Substitutions in a Minibinder Against a Phosphoesterase from Caldisericum exile

The target is a phosphoesterase from Caldisericum exile, and the sequence shown may be one domain of it. The binder is a 68-residue minibinder.

Target sequence: MKIGVISDIHGDFLSLRTVFTELEKLDISLVLVLGDVLYHGPRNPIPEGYNPMGVAELINNAPFNFIFVKGNCDADVDQLMIKYPMLQEFALVHIEEATLLLTHGDRIEDFENFMEKYKGVKALLTGHTHIPVVEENKFGLHINPGSISLPKGSSKKSFAILDIEKDKFLVEFKEIV

Starting binder sequence: GLKIFFIPFNEEGLEKLKKEHPKLYEKILKIFEEMKEIIKEDGYYNPENIVLIYVFKNEKSLQKFINQ

In silico complex, binder last:
């Protein structure tokens, strides 16, 4: 099963529209959103394509199923705009023969130590840092898709495609121009 | 299409699942209780803000899982 993985949208309508166009070409039916959806946040610049209402409309009208976790920039009022539950801080998602742990990651200091506590989890999916990551450790795979809007470090605007067959993962990063 | 079960990590969520999908409830109850203990000991997250989600590719995959 191929799954879209996006994070740290920060209200960037133009980037989100580009990503959704790419996901439709890939026959994706499920998209995981790892938080920070509508607002730029006080520590970030305003994205060039900033339009929080447009982001909510794109999500609500998209031909995908969505699973969200709440980021540190997501507010209670945002749930009035987005039709999918989006304020859960932590999700255990069973797909195929694998269990994934989704969380924004803003409260995690040591990802390997965190994964050790959650036996049977094969992948930890986080956002927050705006830096794409794929790292394997003795407990499983840690994935961050980066930010589609506000990349940090030397990274580019990015998202990920996760292909799950039974309990095996293939991760592909995509850049947004 | 996809069959997605969104189960809030609380007694109301389990009771709703038991009523609406009793075979799925029986298959996942042990996993739910094990995760409840881990999350309680971890203390990083409020249990009220946690969700358990089961995603099946189609109805056939769901039936295969509950009939194992």
């Amino acid at each position: 099963m191929k799954i879209g993985v996006i994070s740290d949208i920060h209200g960037d309508f133009l980037s989100l529209r580009t990503v959704f166009t790419e996901l439709e070409k890939l026959d994706i039916s499920l998209v995981l959103v790892l938080g920070d959806v509508l607002y730029h946040g006080p520590r970030n610049p305003i994205p060039e394509g900033y339009n929080p209402m447009g982001v909510a409309e794109l999500i609500n009208n998209a031909p995908f199923n969505f699973i969200f976790v709440k980021g540190n920039c997501d507010a209670d009022v945002d749930q009035l705009m987005i039709k999918y539950p989006m304020l859960q801080e932590f999700a255990l998602v069973h797909i195929e023969e694998a269990t994934l742990l989704l969380t924004h990651g803003d409260r995690i200091e040591d990802f390997e130590n965190f994964m050790e506590k959650y036996k049977g989890v094969k992948a930890l999916l986080t956002g927050h840092t705006h830096i794409p990551v794929v790292e394997e450790n003795k407990f499983g795979l840690h994935i961050n898709p980066g930010s589609i809007s506000l990349p940090k470090g030397s990274s580019k605007k990015s998202f990920a495609i996760l292909d799950i067959e039974k309990d095996k993962f293939l991760v592909e990063f995509k850049e947004i121009v | 299409g996809l069959k997605i079960f969104f189960i809030p990590f609380n007694e109301e969520g389990l009771e709703k699942l038991k009523k609406e999908h009793p075979k799925l409830y029986e298959k996942i109850l042990k996993i739910f209780e094990e995760m409840k203990e881990i999350i309680k000991e971890d203390g990083y997250y409020n249990p009220e803000n946690i969700v358990l989600i089961y995603v099946f590719k189609n109805e056939k995959s769901l039936q295969k899982f509950i009939n194992q």

Every structure and every outcome described here is a model's computed view of the interface, not a laboratory measurement.

The first variant carries Y to I at position 45, in a loop of the binder. In the starting design, Y45 packs against target residues E89, F90 and F114 and hydrogen-bonds to T103. In silico, this substitution should not alter affinity for the target, so the starting design remains the current lead. I45 rests on F90 and Y118 instead, and the hydrogen bond is gone. Isoleucine is still hydrophobic, and its contact with F90 may make up for what the tyrosine loses.

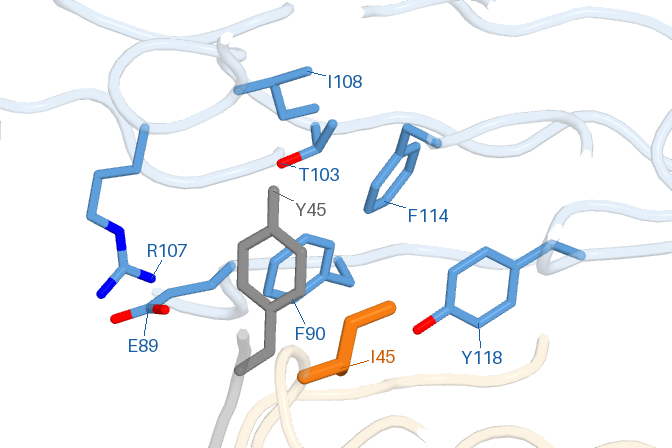
Y to I at position 45, with the old side chain in gray, the new one in orange and target residues including E89, F90, T103 and F114 in blue. Here and below, any dashes link polar atoms that lie close in one sampled model; a bond that most other predictions lack is treated as absent in the text.

The next variant changes N to E at position 46, in the same loop. N46 makes only a marginal contact with E89 of the target. The effect of the substitution on binding is predicted to be positive, and the variant becomes the current lead. E46 has no lasting contact with the target, although the binder's M35 now also packs against Y118. The contacts do not explain the gain: a glutamate near E89 would not be expected to attract it.

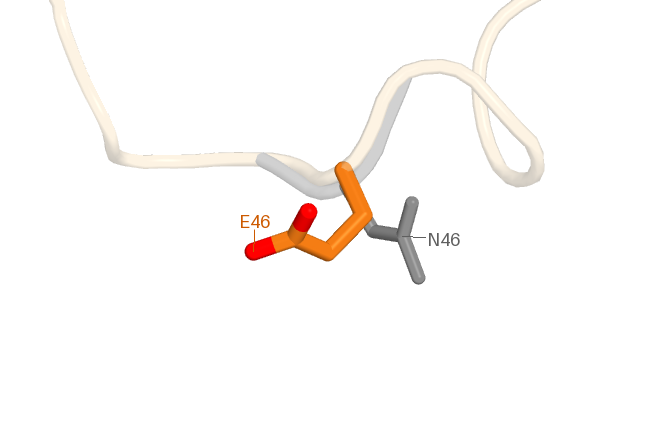
N to E at position 46, where no target residue lies close enough to be drawn.

At position 9, in a loop near the binder's first strand, F is replaced by T. F9 has no lasting contact with the target in the current lead. The F9T variant is predicted to be the weaker binder, and the lead is kept. T9 makes no lasting contact either, so the interface does not account for the loss. One possible reason is that threonine is smaller and more polar than phenylalanine, and so gives up hydrophobic bulk.

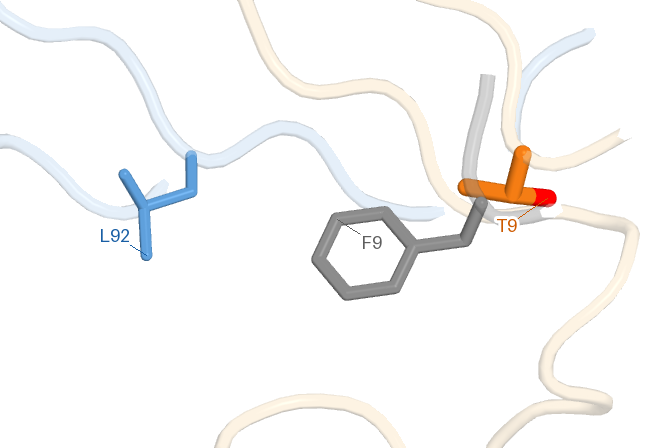
F to T at position 9, drawn with target residue L92.

Three substitutions come together in the following variant: F to Y at position 9, I to F at position 39 and F to M at position 56. F9 has no lasting target contact, I39 on helix 2 just reaches Y118, and F56 on strand 2 just reaches M1. In silico, the combination should lower affinity for the target by a large margin, and the lead stands. F39 packs on F90 and Y118, while Y9 and M56 find no steady partner. Meanwhile Y45 loses its packing on E89 and F90 and its hydrogen bond to T103. The larger F39 may compete with Y45 for F90, but the three changes cannot be separated.

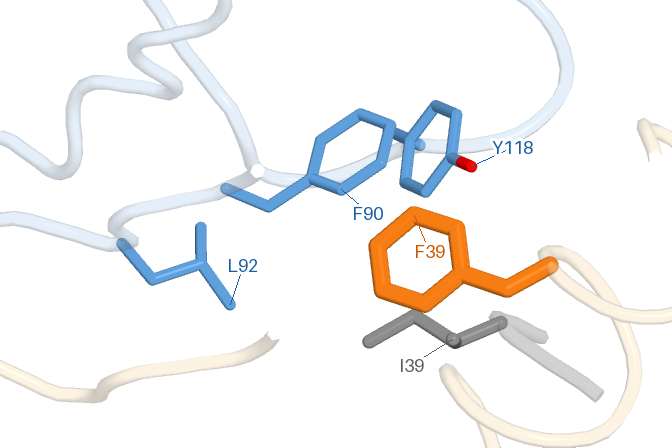
I to F at position 39, drawn with target residues F90, L92 and Y118.

Position 4 lies on the binder's first strand, where I4 packs against N65 of the target. Here I becomes Q. The effect on binding is predicted to be negative, and the lead is unchanged. Q4 shifts to I67, and two contacts elsewhere disappear: Y44 with R107 and K57 with M1. A likely reason is that glutamine sets a polar group against the nonpolar side chain of I67.

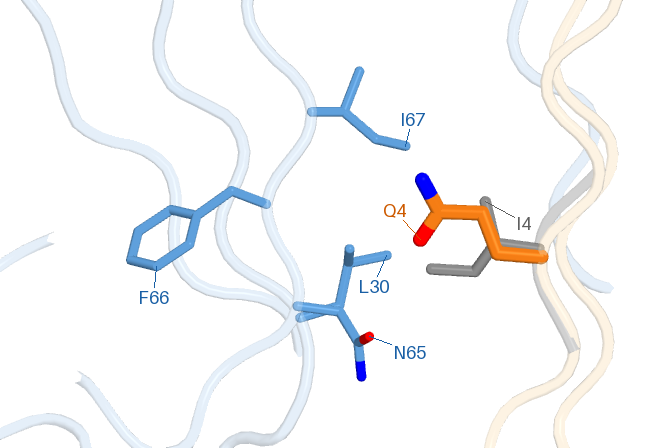
I to Q at position 4, drawn with target residues L30, N65, F66 and I67.

Position 9 is tried again, this time with F to L. As before, F9 has no lasting contact with the target. The F9L variant is predicted to be neither stronger nor weaker than the current lead, which is retained. L9 also lacks a steady target contact. Unlike threonine, leucine keeps much of the hydrophobic bulk, which may be what this position needs.

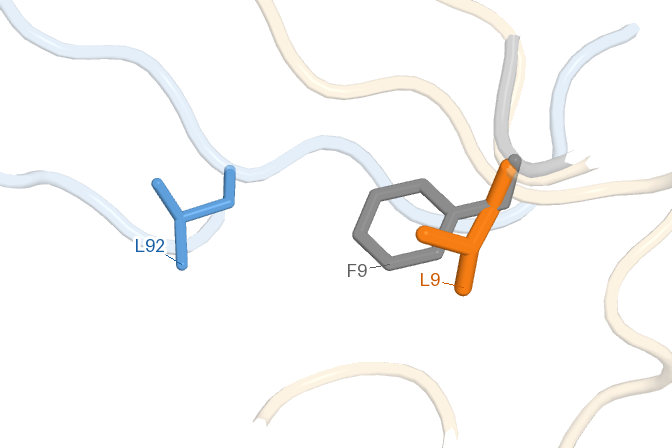
F to L at position 9, drawn with target residue L92.

At position 57, in the loop after strand 2, K is replaced by R. K57 packs on M1 of the target. In silico, this substitution should not alter affinity for the target, and the lead carries on. R57 keeps the contact with M1 and adds salt bridges to E96 and E165. Lysine already brings a positive charge to this acidic patch, which may be why the new salt bridges earn no predicted gain.

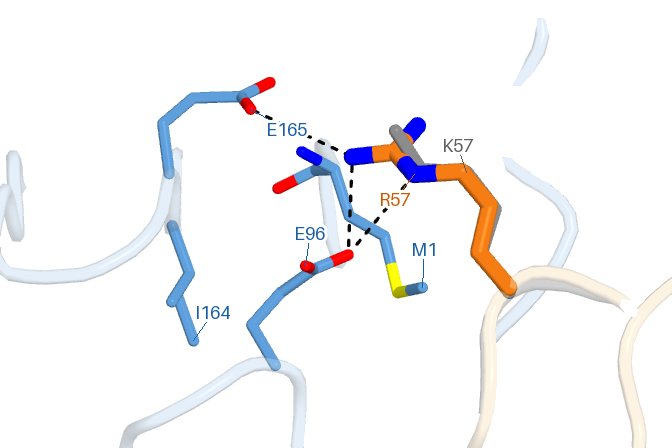
K to R at position 57, drawn with target residues M1, E96, I164 and E165.

The next variant changes Y to G at position 54, on strand 2, where Y54 packs against H94 of the target. The effect on binding is predicted to be negative, and the lead is kept. G54 scarcely reaches H94. F56 moves onto that histidine, but this does not appear to compensate. Glycine has no side chain to replace the tyrosine's aromatic surface, a probable cause of the loss.

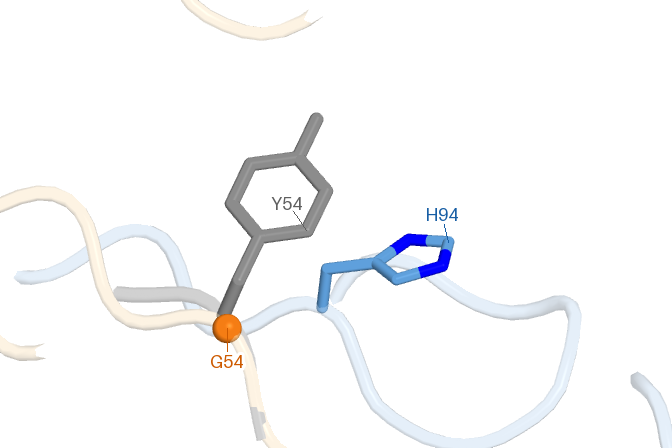
Y to G at position 54, drawn with target residue H94.

Another variant combines K to P at position 30, Y to F at position 45 and N to K at position 49. K30, on helix 2, has no lasting target contact. Y45 packs on E89, F90 and F114 and hydrogen-bonds to T103. N49 packs on E89 and pairs backbone to backbone with E89 and F90. The combined variant is predicted to be the stronger binder and becomes the current lead. F45 keeps the packing but not the hydrogen bond, K49 keeps all of N49's contacts, and P30 touches nothing on the target. F6 loses its contacts with P85 and Q88. A positive charge beside E89 may help, but no single change can be credited.

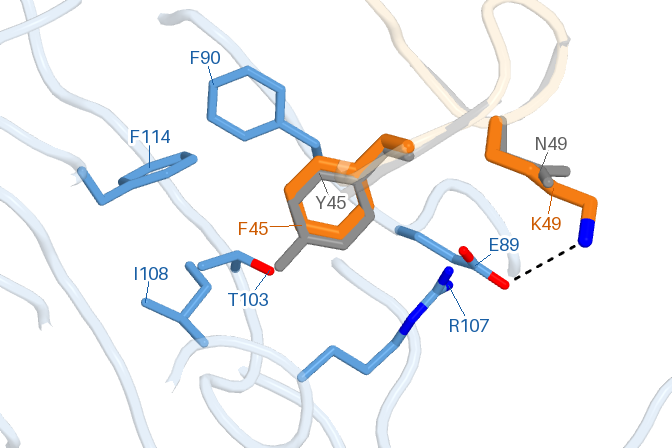
Y to F at position 45 and N to K at position 49, drawn with target residues including E89, F90, T103 and F114.

At position 44, in the loop before strand 2, Y is replaced by F. The backbone of Y44 hydrogen-bonds to R107, and its side chain packs on R107, I108 and F114. In silico, this substitution should not alter affinity for the target, and the lead stays in place. F44 keeps the backbone bond and the packing on R107 and I108 but loses F114. The aromatic ring remains, so the hydroxyl seems dispensable.

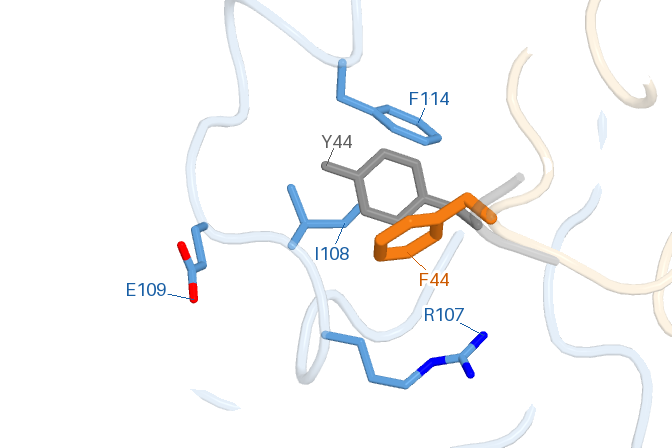
Y to F at position 44, drawn with target residues R107, I108, E109 and F114.

The next variant joins L to F at position 2, D to N at position 42 and S to Y at position 61. L2 packs on M1, S29, L30 and N65; D42 packs on F114 and K117; S61 just reaches E96. The combined effect on binding is predicted to be negative, and the lead is unchanged. F2 loses N65, N42 hardly meets F114 or K117, and Y61 has no steady contact. The backbone bond from Y44 to R107 and the packing of V55 on L30 also vanish. Removing the negative charge near K117 may contribute, though the trio does not isolate it.

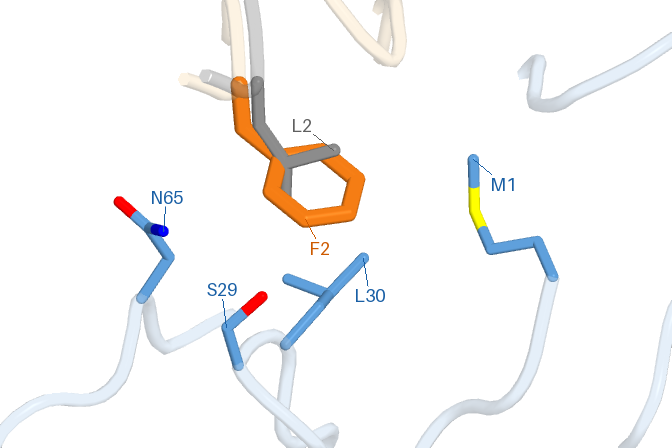
L to F at position 2, drawn with target residues M1, S29, L30 and N65.

At position 50, on strand 2, I becomes A. I50 packs on F90 of the target. The I50A variant is predicted to be the stronger binder and becomes the current lead. A50 still touches F90, while F9 now packs on L92, I39 on F90 and F45 on T103. The smaller side chain may leave room for these neighbors to settle closer to the target.

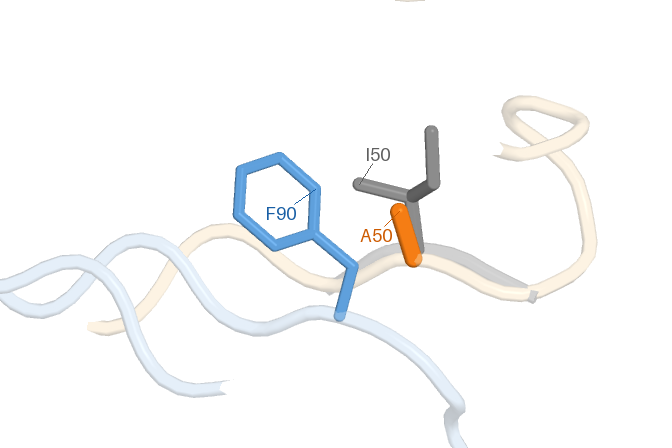
I to A at position 50, drawn with target residue F90.

Position 44 is revisited with Y to W. Y44 packs on R107, I108 and F114, with its backbone bonded to R107. In silico, this substitution should not alter affinity for the target, and the lead is kept. W44 reproduces every one of those contacts, so the larger aromatic ring appears to do the same job as the tyrosine.

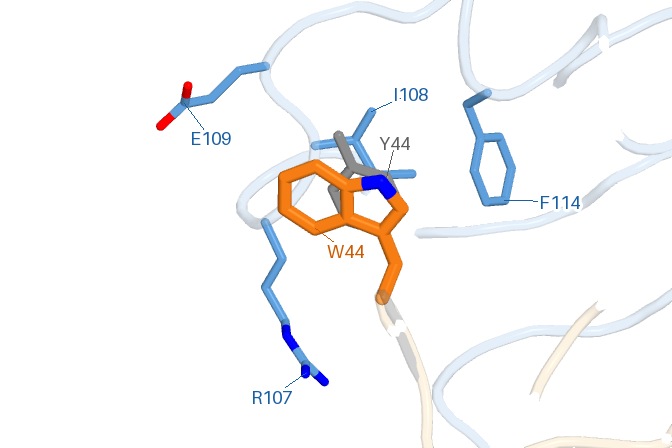
Y to W at position 44, drawn with target residues R107, I108, E109 and F114.

The same tyrosine, with the same contacts, is next changed from Y to R. The effect on binding is predicted to be neutral, and the lead stands. R44 keeps the backbone bond to R107 and the packing on F114, gains a hydrogen bond to N113, and gives up R107 and I108. M35 also loses Y118. The new polar contact may offset the lost packing.

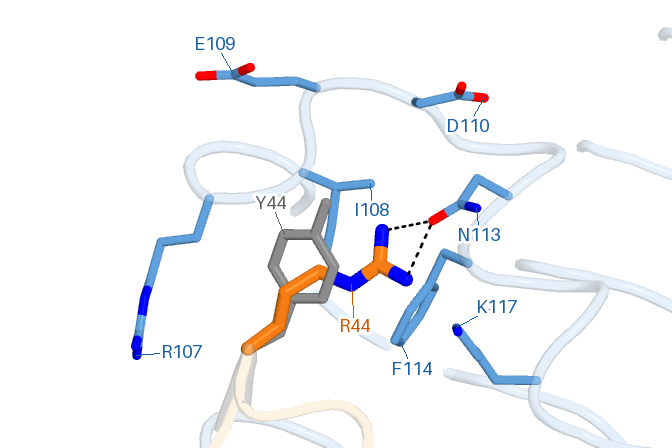
Y to R at position 44, drawn with target residues including R107, I108, N113 and F114.

The last variant returns to position 4 with I to A. I4 packs on N65. The I4A variant is predicted to be neither stronger nor weaker than the current lead, which is retained. A4 has no lasting target contact, but L2 moves from S29 to N65 and F6 packs on I67. These neighbors may cover for the shortened side chain.

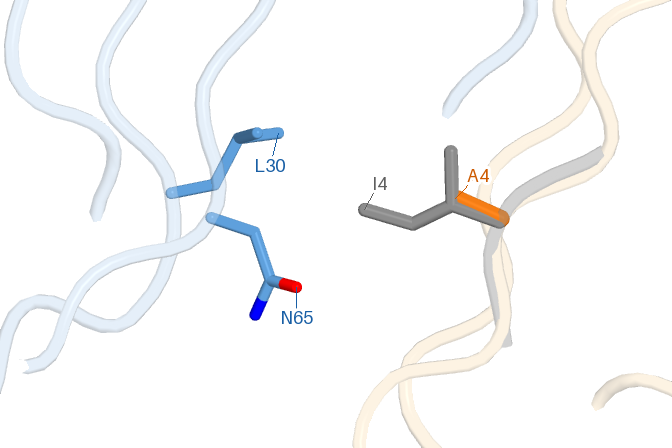
I to A at position 4, drawn with target residues L30 and N65.

The best design overall is therefore the I50A variant, which also carries K30P, Y45F, N46E and N49K. It is predicted to be far better than the starting design, with a confidently modeled interface.

Final binder sequence: GLKIFFIPFNEEGLEKLKKEHPKLYEKILPIFEEMKEIIKEDGYFEPEKAVLIYVFKNEKSLQKFINQ

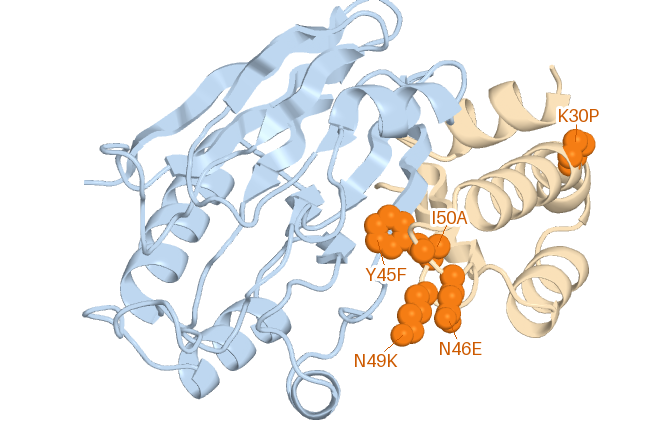
The whole final complex, with the target in pale blue, the binder in pale orange and the side chains that differ from the start as orange spheres.

The predictions favor a binder that lays a strand along target residues F90 to H94. Binder positions 49, 51, 53 and 55 supply the backbone hydrogen bonds there, and V51, L52, I53 and V55 add hydrophobic packing. Position 54 wants a side chain that covers H94, as tyrosine does, and glycine should be avoided. Position 50 favors small alanine over isoleucine. Position 45 suits a hydrophobic side chain near F90; phenylalanine is in the best design, though its own contribution was never isolated. Position 44 tolerates aromatic residues and arginine alike. Position 4 accepts isoleucine or alanine but not glutamine, and position 9 accepts phenylalanine or leucine but not threonine. Positive charge fits beside the target's acids: lysine and arginine serve equally at position 57, and lysine at 49 is plausible but untested alone. Glutamate at 46 is favored for reasons the contacts do not show. More tentatively, keep leucine at 2 and aspartate at 42, near K117, and be wary of phenylalanine at 39, since changes there were tried only in losing combinations.